Client: The target is a DUF4406 domain-containing protein from Lactococcus: MIKKWYLSTPMNGKTEKEIQAALQRGIDWVNNRGEEYHNPYNPANAKFVKGKVIDPKPIKMLAEAIKPMDDCTGILIIGDRKSLDLSKGCFIEHEVALEYGKDRVFLE

The starting binder is this nanobody: QLQLQESGPGLVKPSETLSLTCTVSGGSTWSIFDYWGWIRQPPGKGLEWIGHINKDGRTRYNPSLENRVTISVDTSKNQFSLKLSSVTAADTAVYYCARDGTPSRYTGGITFDYRGQGTLVTVSS

A model of the two together, with the target as the first chain:
């Protein structure tokens, strides 16, 4: 089975630059292992106020982001623990992965 | 470095409750993402997942045991615990506490990044 990682990172209250930097750390981690990833972040769906994302995942958008997780073997959760503990989106994605037996890796 | 240590009685009488505590040391910060689990290995058999808990009390239990299992957590003491009621000789095993202690659908095994050394609990008259 080829390993494929769903990328999860806190977005609420973050700038586009911060989000892309976190995702790039995840992409680099996956590429260094010779594995695959799915990046669910679509900047066209993000709403920015004063350069920061506001509550980025209404139920419809969360459902669309999670759908491709079905094809992933794991979740890569990117961020420091303080930021992660405040992220409802990352926690929901983590709990879906946990419930369905996907591998889970944390990356700061 | 994170360390986990099981403690509790090594001998339990049939029909009584097995009770174990895991003490977590080494400076870990409690997070809602961290799950703390109990697993066991009966003599000559493979690992069996019992269940796990996060700091907010979210629990999952092995369905074959769930009617008899309670896992609890006390972050102020850096501890989590296992109670298994109505034990029989079939519950004799080495019991381990673990961080992550989660079944994997892809390997059929139990994943963990830290595990205690284990404690033998014998159910006997």
């Amino acid at each position: 089975m080829i390993k494929k990682w769903y990328l999860s990172t806190p977005m609420n209250g973050k700038t586009e630059k911060e989000i892309q930097a976190a995702l790039q750390r995840g992409i680099d981690w996956v590429n260094n292992r010779g594995e695959e990833y799915h990046n669910p972040y679509n900047p066209a769906n993000a709403k920015f106020v004063k350069g920061k994302v506001i509550d980025p995942k209404p139920i419809k958008m969360l459902a669309e982001a999670i759908k491709p997780m079905d094809d992933c073997t794991g979740i890569l959760i990117i961020g420091d623990r303080k930021s992660l503990d405040l992220s409802k989106g990352c926690f929901i994605e983590h709990e879906v992965a946990l419930e369905y037996g996907k591998d889970r890796v944390f990356l700061e | 470095q994170l360390q986990l240590q099981e403690s509790g009685p090594g001998l339990v009488k049939p029909s009584e409750t097995l009770s174990l505590t895991c003490t977590v040391s080494g400076g870990s910060t409690w997070s809602i993402f961290d799950y703390w689990g109990w697993i066991r290995q009966p003599p000559g058999k493979g690992l069996e997942w019992i269940g796990h808990i996060n700091k907010d009390g979210r629990t999952r239990y092995n369905p074959s045991l769930e009617n008899r299992v309670t896992i609890s957590v006390d972050t102020s003491k850096n501890q989590f615990s296992l109670k298994l009621s109505s034990v029989t000789a079939a519950d004799t095993a080495v019991y381990y506490c673990a961080r992550d202690g989660t079944p994997s659908r892809y390997t059929g095994g139990i994943t963990f990044d830290y595990r205690g050394q284990g404690t033998l609990v014998t159910v006997s008259s």

Where does it sit?

Consultant: The structures and binding effects here are all computed predictions, not measurements. The nanobody's CDR1 loop covers a largely hydrophobic target patch of Leu84, Cys90, Phe91, His94 and Phe106, bordered by Arg81 and Asp85. CDR2 meets a helical face carrying Glu95, Leu98 and Glu99, while CDR3 reaches the target's Gly101, Lys102 and Arg104.

Client: What does Phe33Ala + Thr107Ser in the binder do?

Consultant: It is predicted to diminish binding. Phe33 lies against that whole hydrophobic patch, whereas alanine keeps only target Leu84 and Phe106, adding a backbone hydrogen bond to Arg104. Ser107 gains hydrogen bonds to target Lys3 and Asp103, but losing the ring probably outweighs them. The starting design remains the baseline.

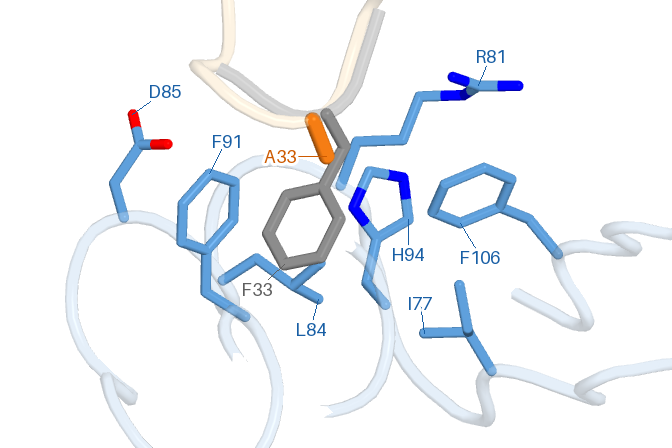
Phe33Ala near target Leu84, Phe91 and Phe106, with the old side chain gray, the new one orange and target residues blue. In every panel, a dashed line is a polar contact in that particular model; the discussion ignores those that don't recur across predictions.

Client: And Phe33Tyr + Asp34Asn?

Consultant: That is computed to be unfavorable. Tyrosine preserves the ring's packing and adds hydrogen bonding to the target backbone around Leu84. Neutral Asn34, however, gives up the salt bridge to target Arg81. The cost could come from that lost charge pair or from putting a hydroxyl in greasy surroundings.

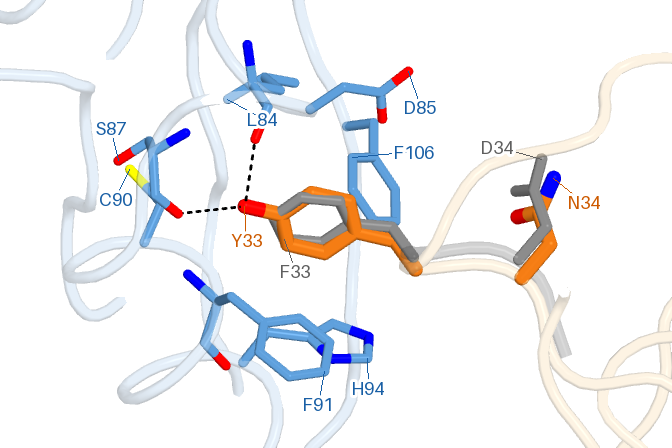
Phe33Tyr + Asp34Asn with target Leu84, Ser87 and Phe91.

Client: How about Phe33Trp + Ser104Lys?

Consultant: This variant is predicted to diminish binding. Tryptophan covers the same patch and extends to target Ile77, while position 104 only grazes the target before and after. The contacts offer no clear explanation.

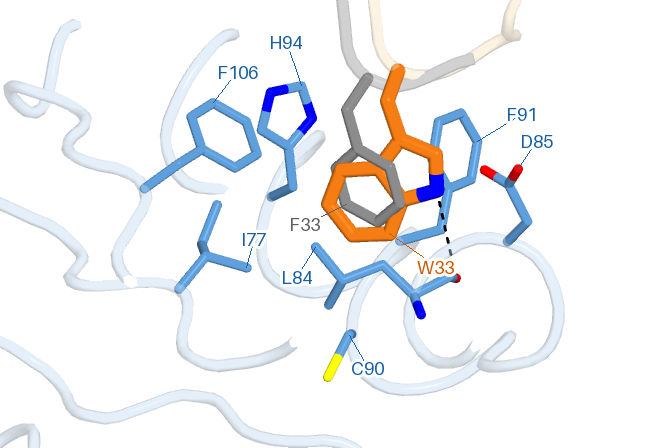
Phe33Trp among target Ile77, Leu84, His94 and Phe106.

Client: What about Tyr35Phe + Asp100Leu?

Consultant: It is computed to be strongly unfavorable, and the binder can no longer be placed reliably. In the baseline, Tyr35 hydrogen-bonds to target Glu95 and Asp100 pairs with target Arg104. Both swaps remove the polar groups suited to those partners, so either could be responsible.

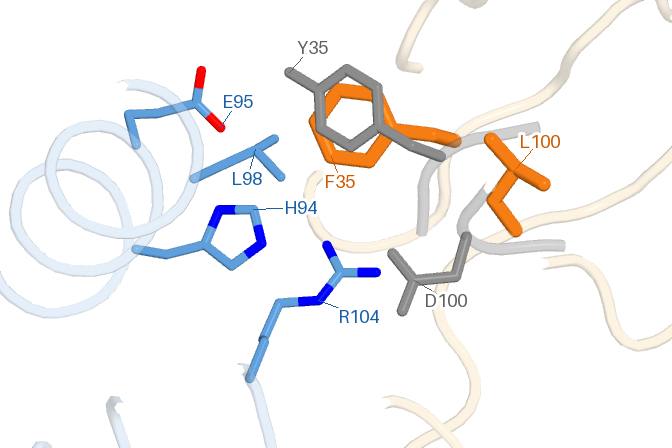
Tyr35Phe + Asp100Leu with target Glu95, Leu98 and Arg104.

Client: And Ile32Met + Asp100Val?

Consultant: The pair is predicted to diminish binding. Met32 keeps isoleucine's contact with target Phe91 and adds Asp85, but Val100 cannot form the salt bridge to target Arg104. The binder also shifts: its His52 and Arg60 leave target Leu98, and Arg60 loses Glu95. That loosening of CDR2 may be the cost.

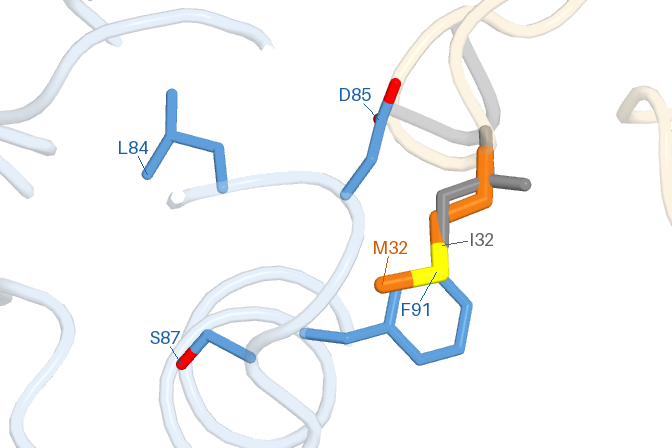
Ile32Met beside target Asp85 and Phe91.

Client: What happens with Phe33Leu + Thr111Leu?

Consultant: It is computed to be unfavorable. Leu33 retains most of the patch, trading target Leu84 for Ile77, and Leu111 newly touches target Asp103. A flat ring may fit among aromatic neighbors better than a branched chain, though the second swap clouds that inference.

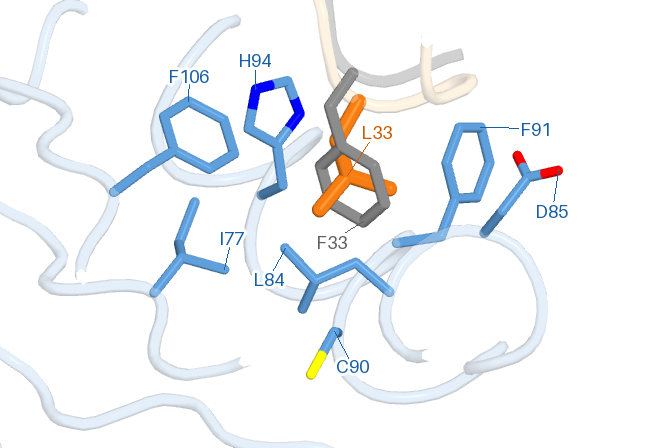
Phe33Leu among target Ile77, Phe91, His94 and Phe106.

Client: Arg60Tyr + Thr102Leu?

Consultant: These are predicted to diminish binding sharply, leaving no trustworthy arrangement of the complex. Baseline Arg60 forms salt bridges with target Glu95 and Glu99, and Thr102 hydrogen-bonds to target Arg104. Both also rest on target Leu98. The replacements could supply packing, but tyrosine lacks the charge and leucine the hydroxyl.

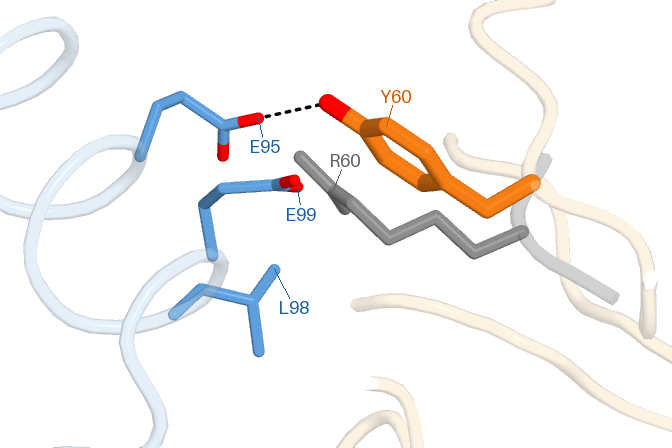
Arg60Tyr with target Glu95, Leu98 and Glu99.

Client: How does Trp30His + Arg58Val fare?

Consultant: It is computed to be highly unfavorable, with the binder's position unresolved. In the baseline, Trp30 only brushes target Asp85 and Arg58 leans on target Phe91. Valine may be too short to do the same, but such modest contacts hardly explain so large an effect.

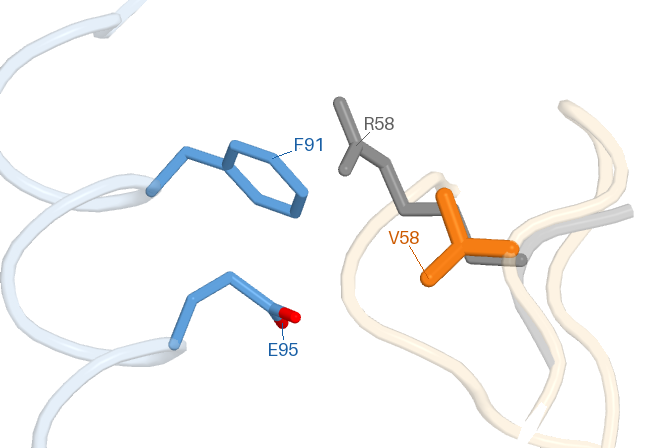
Arg58Val near target Phe91 and Glu95.

Client: And Asp34Arg + Thr102Ser?

Consultant: This variant is predicted to diminish binding greatly, and no dependable placement emerges. Reversing the charge at 34 would turn attraction to target Arg81 into repulsion. Ser102 keeps a hydroxyl but loses a methyl that may help threonine fit against target Leu98. The reversal is the likelier cause, though it isn't isolated.

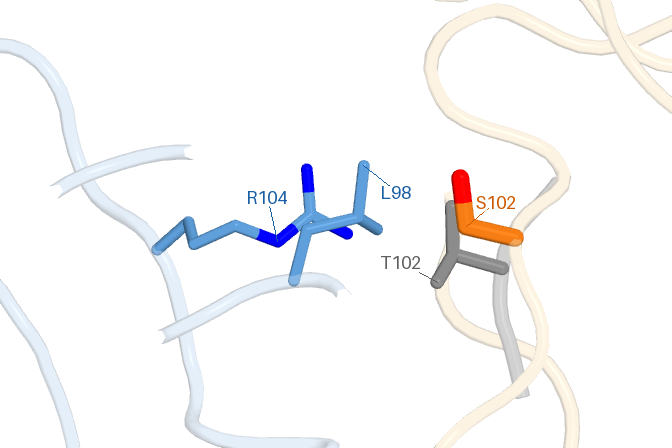
Thr102Ser beside target Leu98 and Arg104.

Client: What about Ser31Gln + Arg60Leu?

Consultant: That is computed to be very unfavorable, again without a credible bound structure. Glutamine may be too long to reproduce Ser31's hydrogen bond to target Asp85, and leucine cannot pair with target Glu95 and Glu99. As with Arg60Tyr, the missing positive charge is a plausible cause.

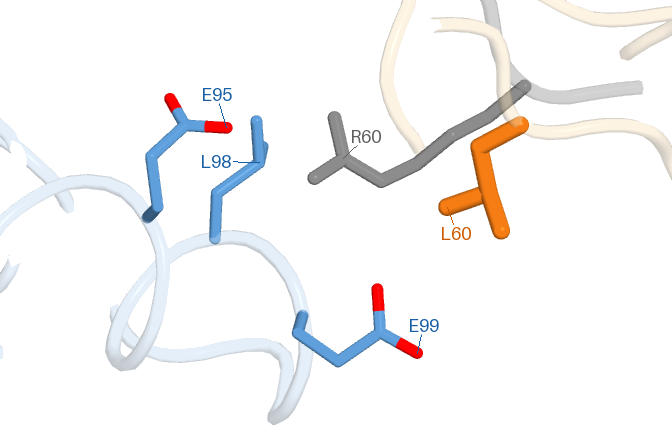
Arg60Leu with target Glu95, Leu98 and Glu99.

Client: Phe33Leu + Asp34Ser?

Consultant: Together they are predicted to diminish binding severely, and the binder has no settled position. They remove both the ring on the hydrophobic patch and the charge facing target Arg81. Phe33Leu costs less when paired with Thr111Leu, which suggests that Asp34's salt bridge matters.

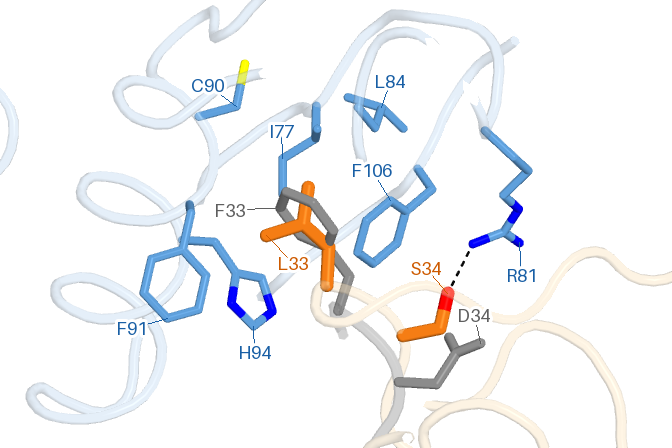
Phe33Leu + Asp34Ser with target Arg81, Leu84 and Phe91.

Client: What does Asp56Asn + Arg105Pro do?

Consultant: It is predicted to leave binding about unchanged, so the baseline stays. Neither residue at 56 engages the target consistently. Pro105 keeps arginine's contact with target Gly101 and drops Tyr100, suggesting that the long charged side chain contributes little here.

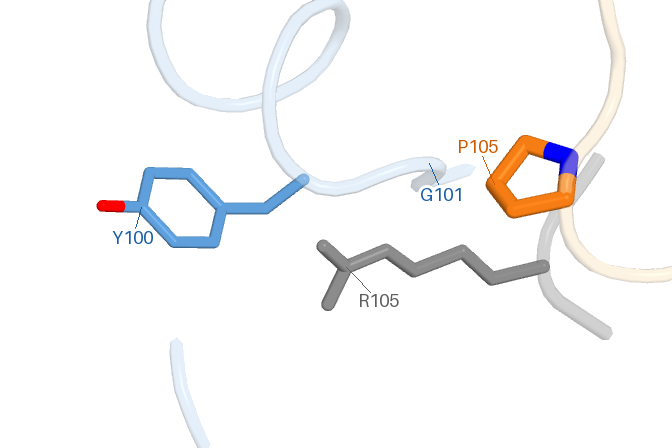
Arg105Pro beside target Tyr100 and Gly101.

Client: And Ile32Lys + Asp100Gly?

Consultant: This variant is predicted to boost binding and becomes the baseline. Lys32 still lies against target Phe91 and now meets Asp85, neighbors that plausibly suit a hydrocarbon stem with a positive tip. Binder Ser31 also gains packing against target Arg81. Gly100 surrenders the salt bridge to target Arg104, so that pairing is dispensable in this setting. Glycine may allow a fit that valine and leucine don't, but neither swap can be credited alone.

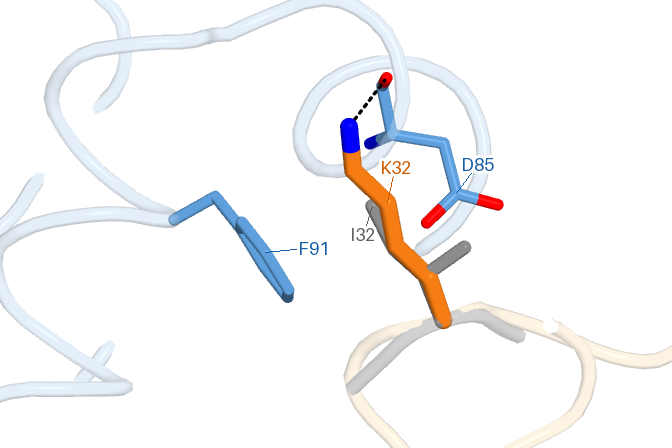
Ile32Lys beside target Asp85 and Phe91.

Client: From there, what about Arg58Leu + Arg60Asn?

Consultant: It is computed to be strongly unfavorable. Leu58 maintains the contact with target Phe91, while Asn60 loses the salt bridges to target Glu95 and Glu99 and scarcely reaches Leu98. That points to Arg60, whose length and charge both match this helix.

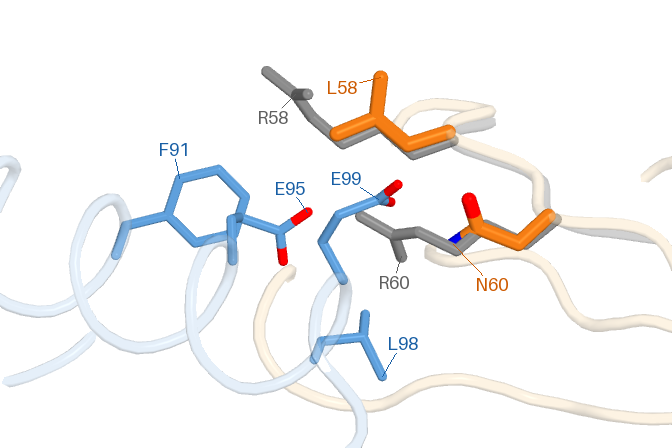
Arg58Leu + Arg60Asn with target Phe91, Glu95, Leu98 and Glu99.

Client: Lys32Glu + Tyr106Trp?

Consultant: The pair is predicted to diminish binding steeply, with no reliable placement. Glu32 would put a negative charge near target Asp85. Tyr106 nestles against target Met1, Thr73 and Lys102 and hydrogen-bonds to that lysine, an arrangement that bulkier tryptophan might disrupt.

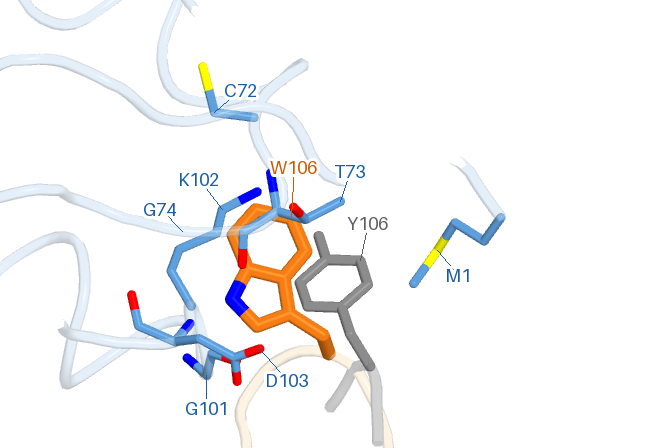
Tyr106Trp, overlaid on the baseline's pose, near target Met1, Thr73 and Lys102.

Client: How about Lys32Gly + Thr107Val?

Consultant: That is computed to be unfavorable. Without a side chain, position 32 only skims target Asp85 and Phe91, and binder Ser31 loses its packing against target Arg81. Val107 makes only glancing contact with target Lys3 and Asp103, probably too little to compensate.

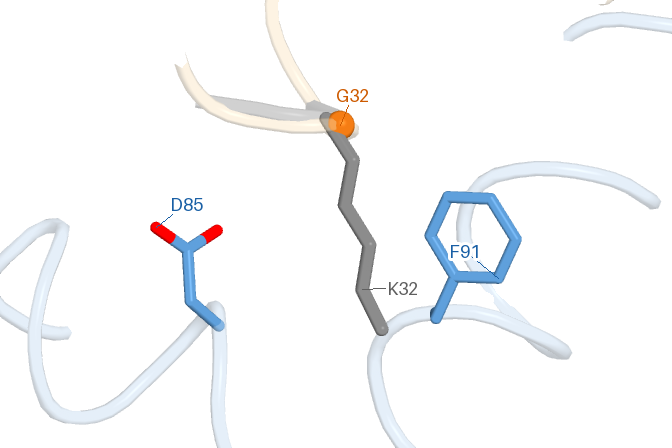
Lys32Gly beside target Asp85 and Phe91.

Client: And Ser104Thr + Thr107Ser?

Consultant: It is computed to be favorable, and both swaps join the baseline. Thr104 keeps the hydrogen bond that serine makes to target Asp103 and adds one to the backbone of Gly101. Ser107 bonds to target Lys3 and Asp103, where threonine has no lasting contact, and binder Tyr106 gains packing against target Gly101. This richer polar network probably explains the gain, though each swap's share is unknown.

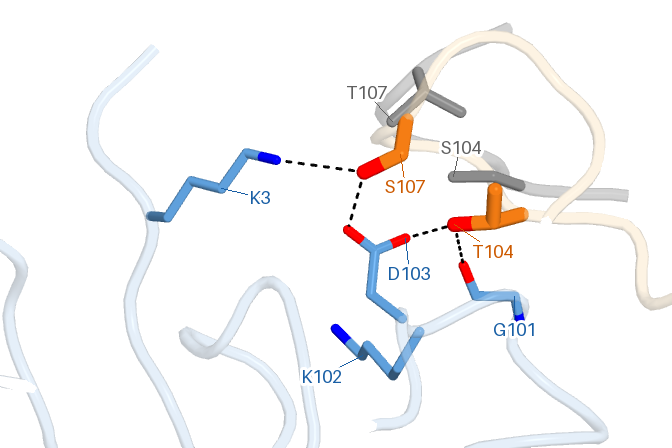
Ser104Thr + Thr107Ser with target Lys3, Gly101 and Asp103.

Client: Which design comes out best overall?

Consultant: The one carrying Ile32Lys + Asp100Gly + Ser104Thr + Thr107Ser. It is predicted to bind far better than the start, with moderate confidence in the modelled interface. Its sequence is: QLQLQESGPGLVKPSETLSLTCTVSGGSTWSKFDYWGWIRQPPGKGLEWIGHINKDGRTRYNPSLENRVTISVDTSKNQFSLKLSSVTAADTAVYYCARGGTPTRYSGGITFDYRGQGTLVTVSS

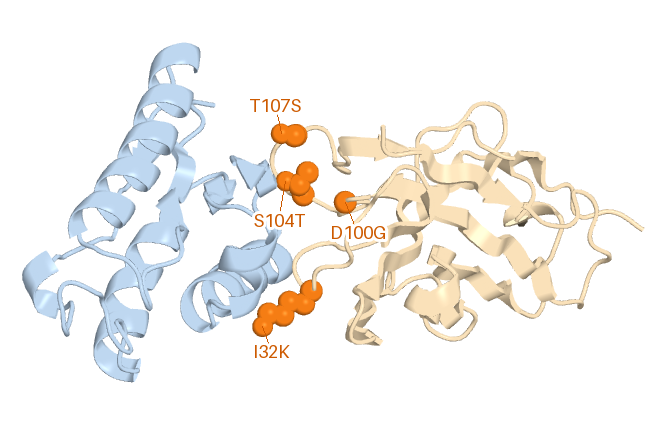
The whole final complex, with the target pale blue, the binder pale orange and side chains that differ from the start as orange spheres.

Client: So what does this target want from a binder?

Consultant: Every variant pairs two swaps, so individual preferences are inferences. The predictions favor phenylalanine at binder position 33 on the hydrophobic patch, supported by complementary charges: Asp34 facing target Arg81, Lys32 near target Asp85 and Phe91, and especially Arg60 spanning target Glu95 and Glu99. They also support keeping binder Tyr35 and Arg58 against that helix.

In CDR3, they favor glycine at 100 and hydroxyl-bearing side chains along the target's polar edge: Thr102 for target Arg104, Tyr106 for target Lys102, and Thr104 and Ser107 around target Asp103. Binder positions 56 and 105 appear more tolerant.

They argue against shrinking or enlarging Phe33, removing the charge at 34 or 60, placing glutamate or glycine at 32, and putting a branched hydrophobic residue at 100.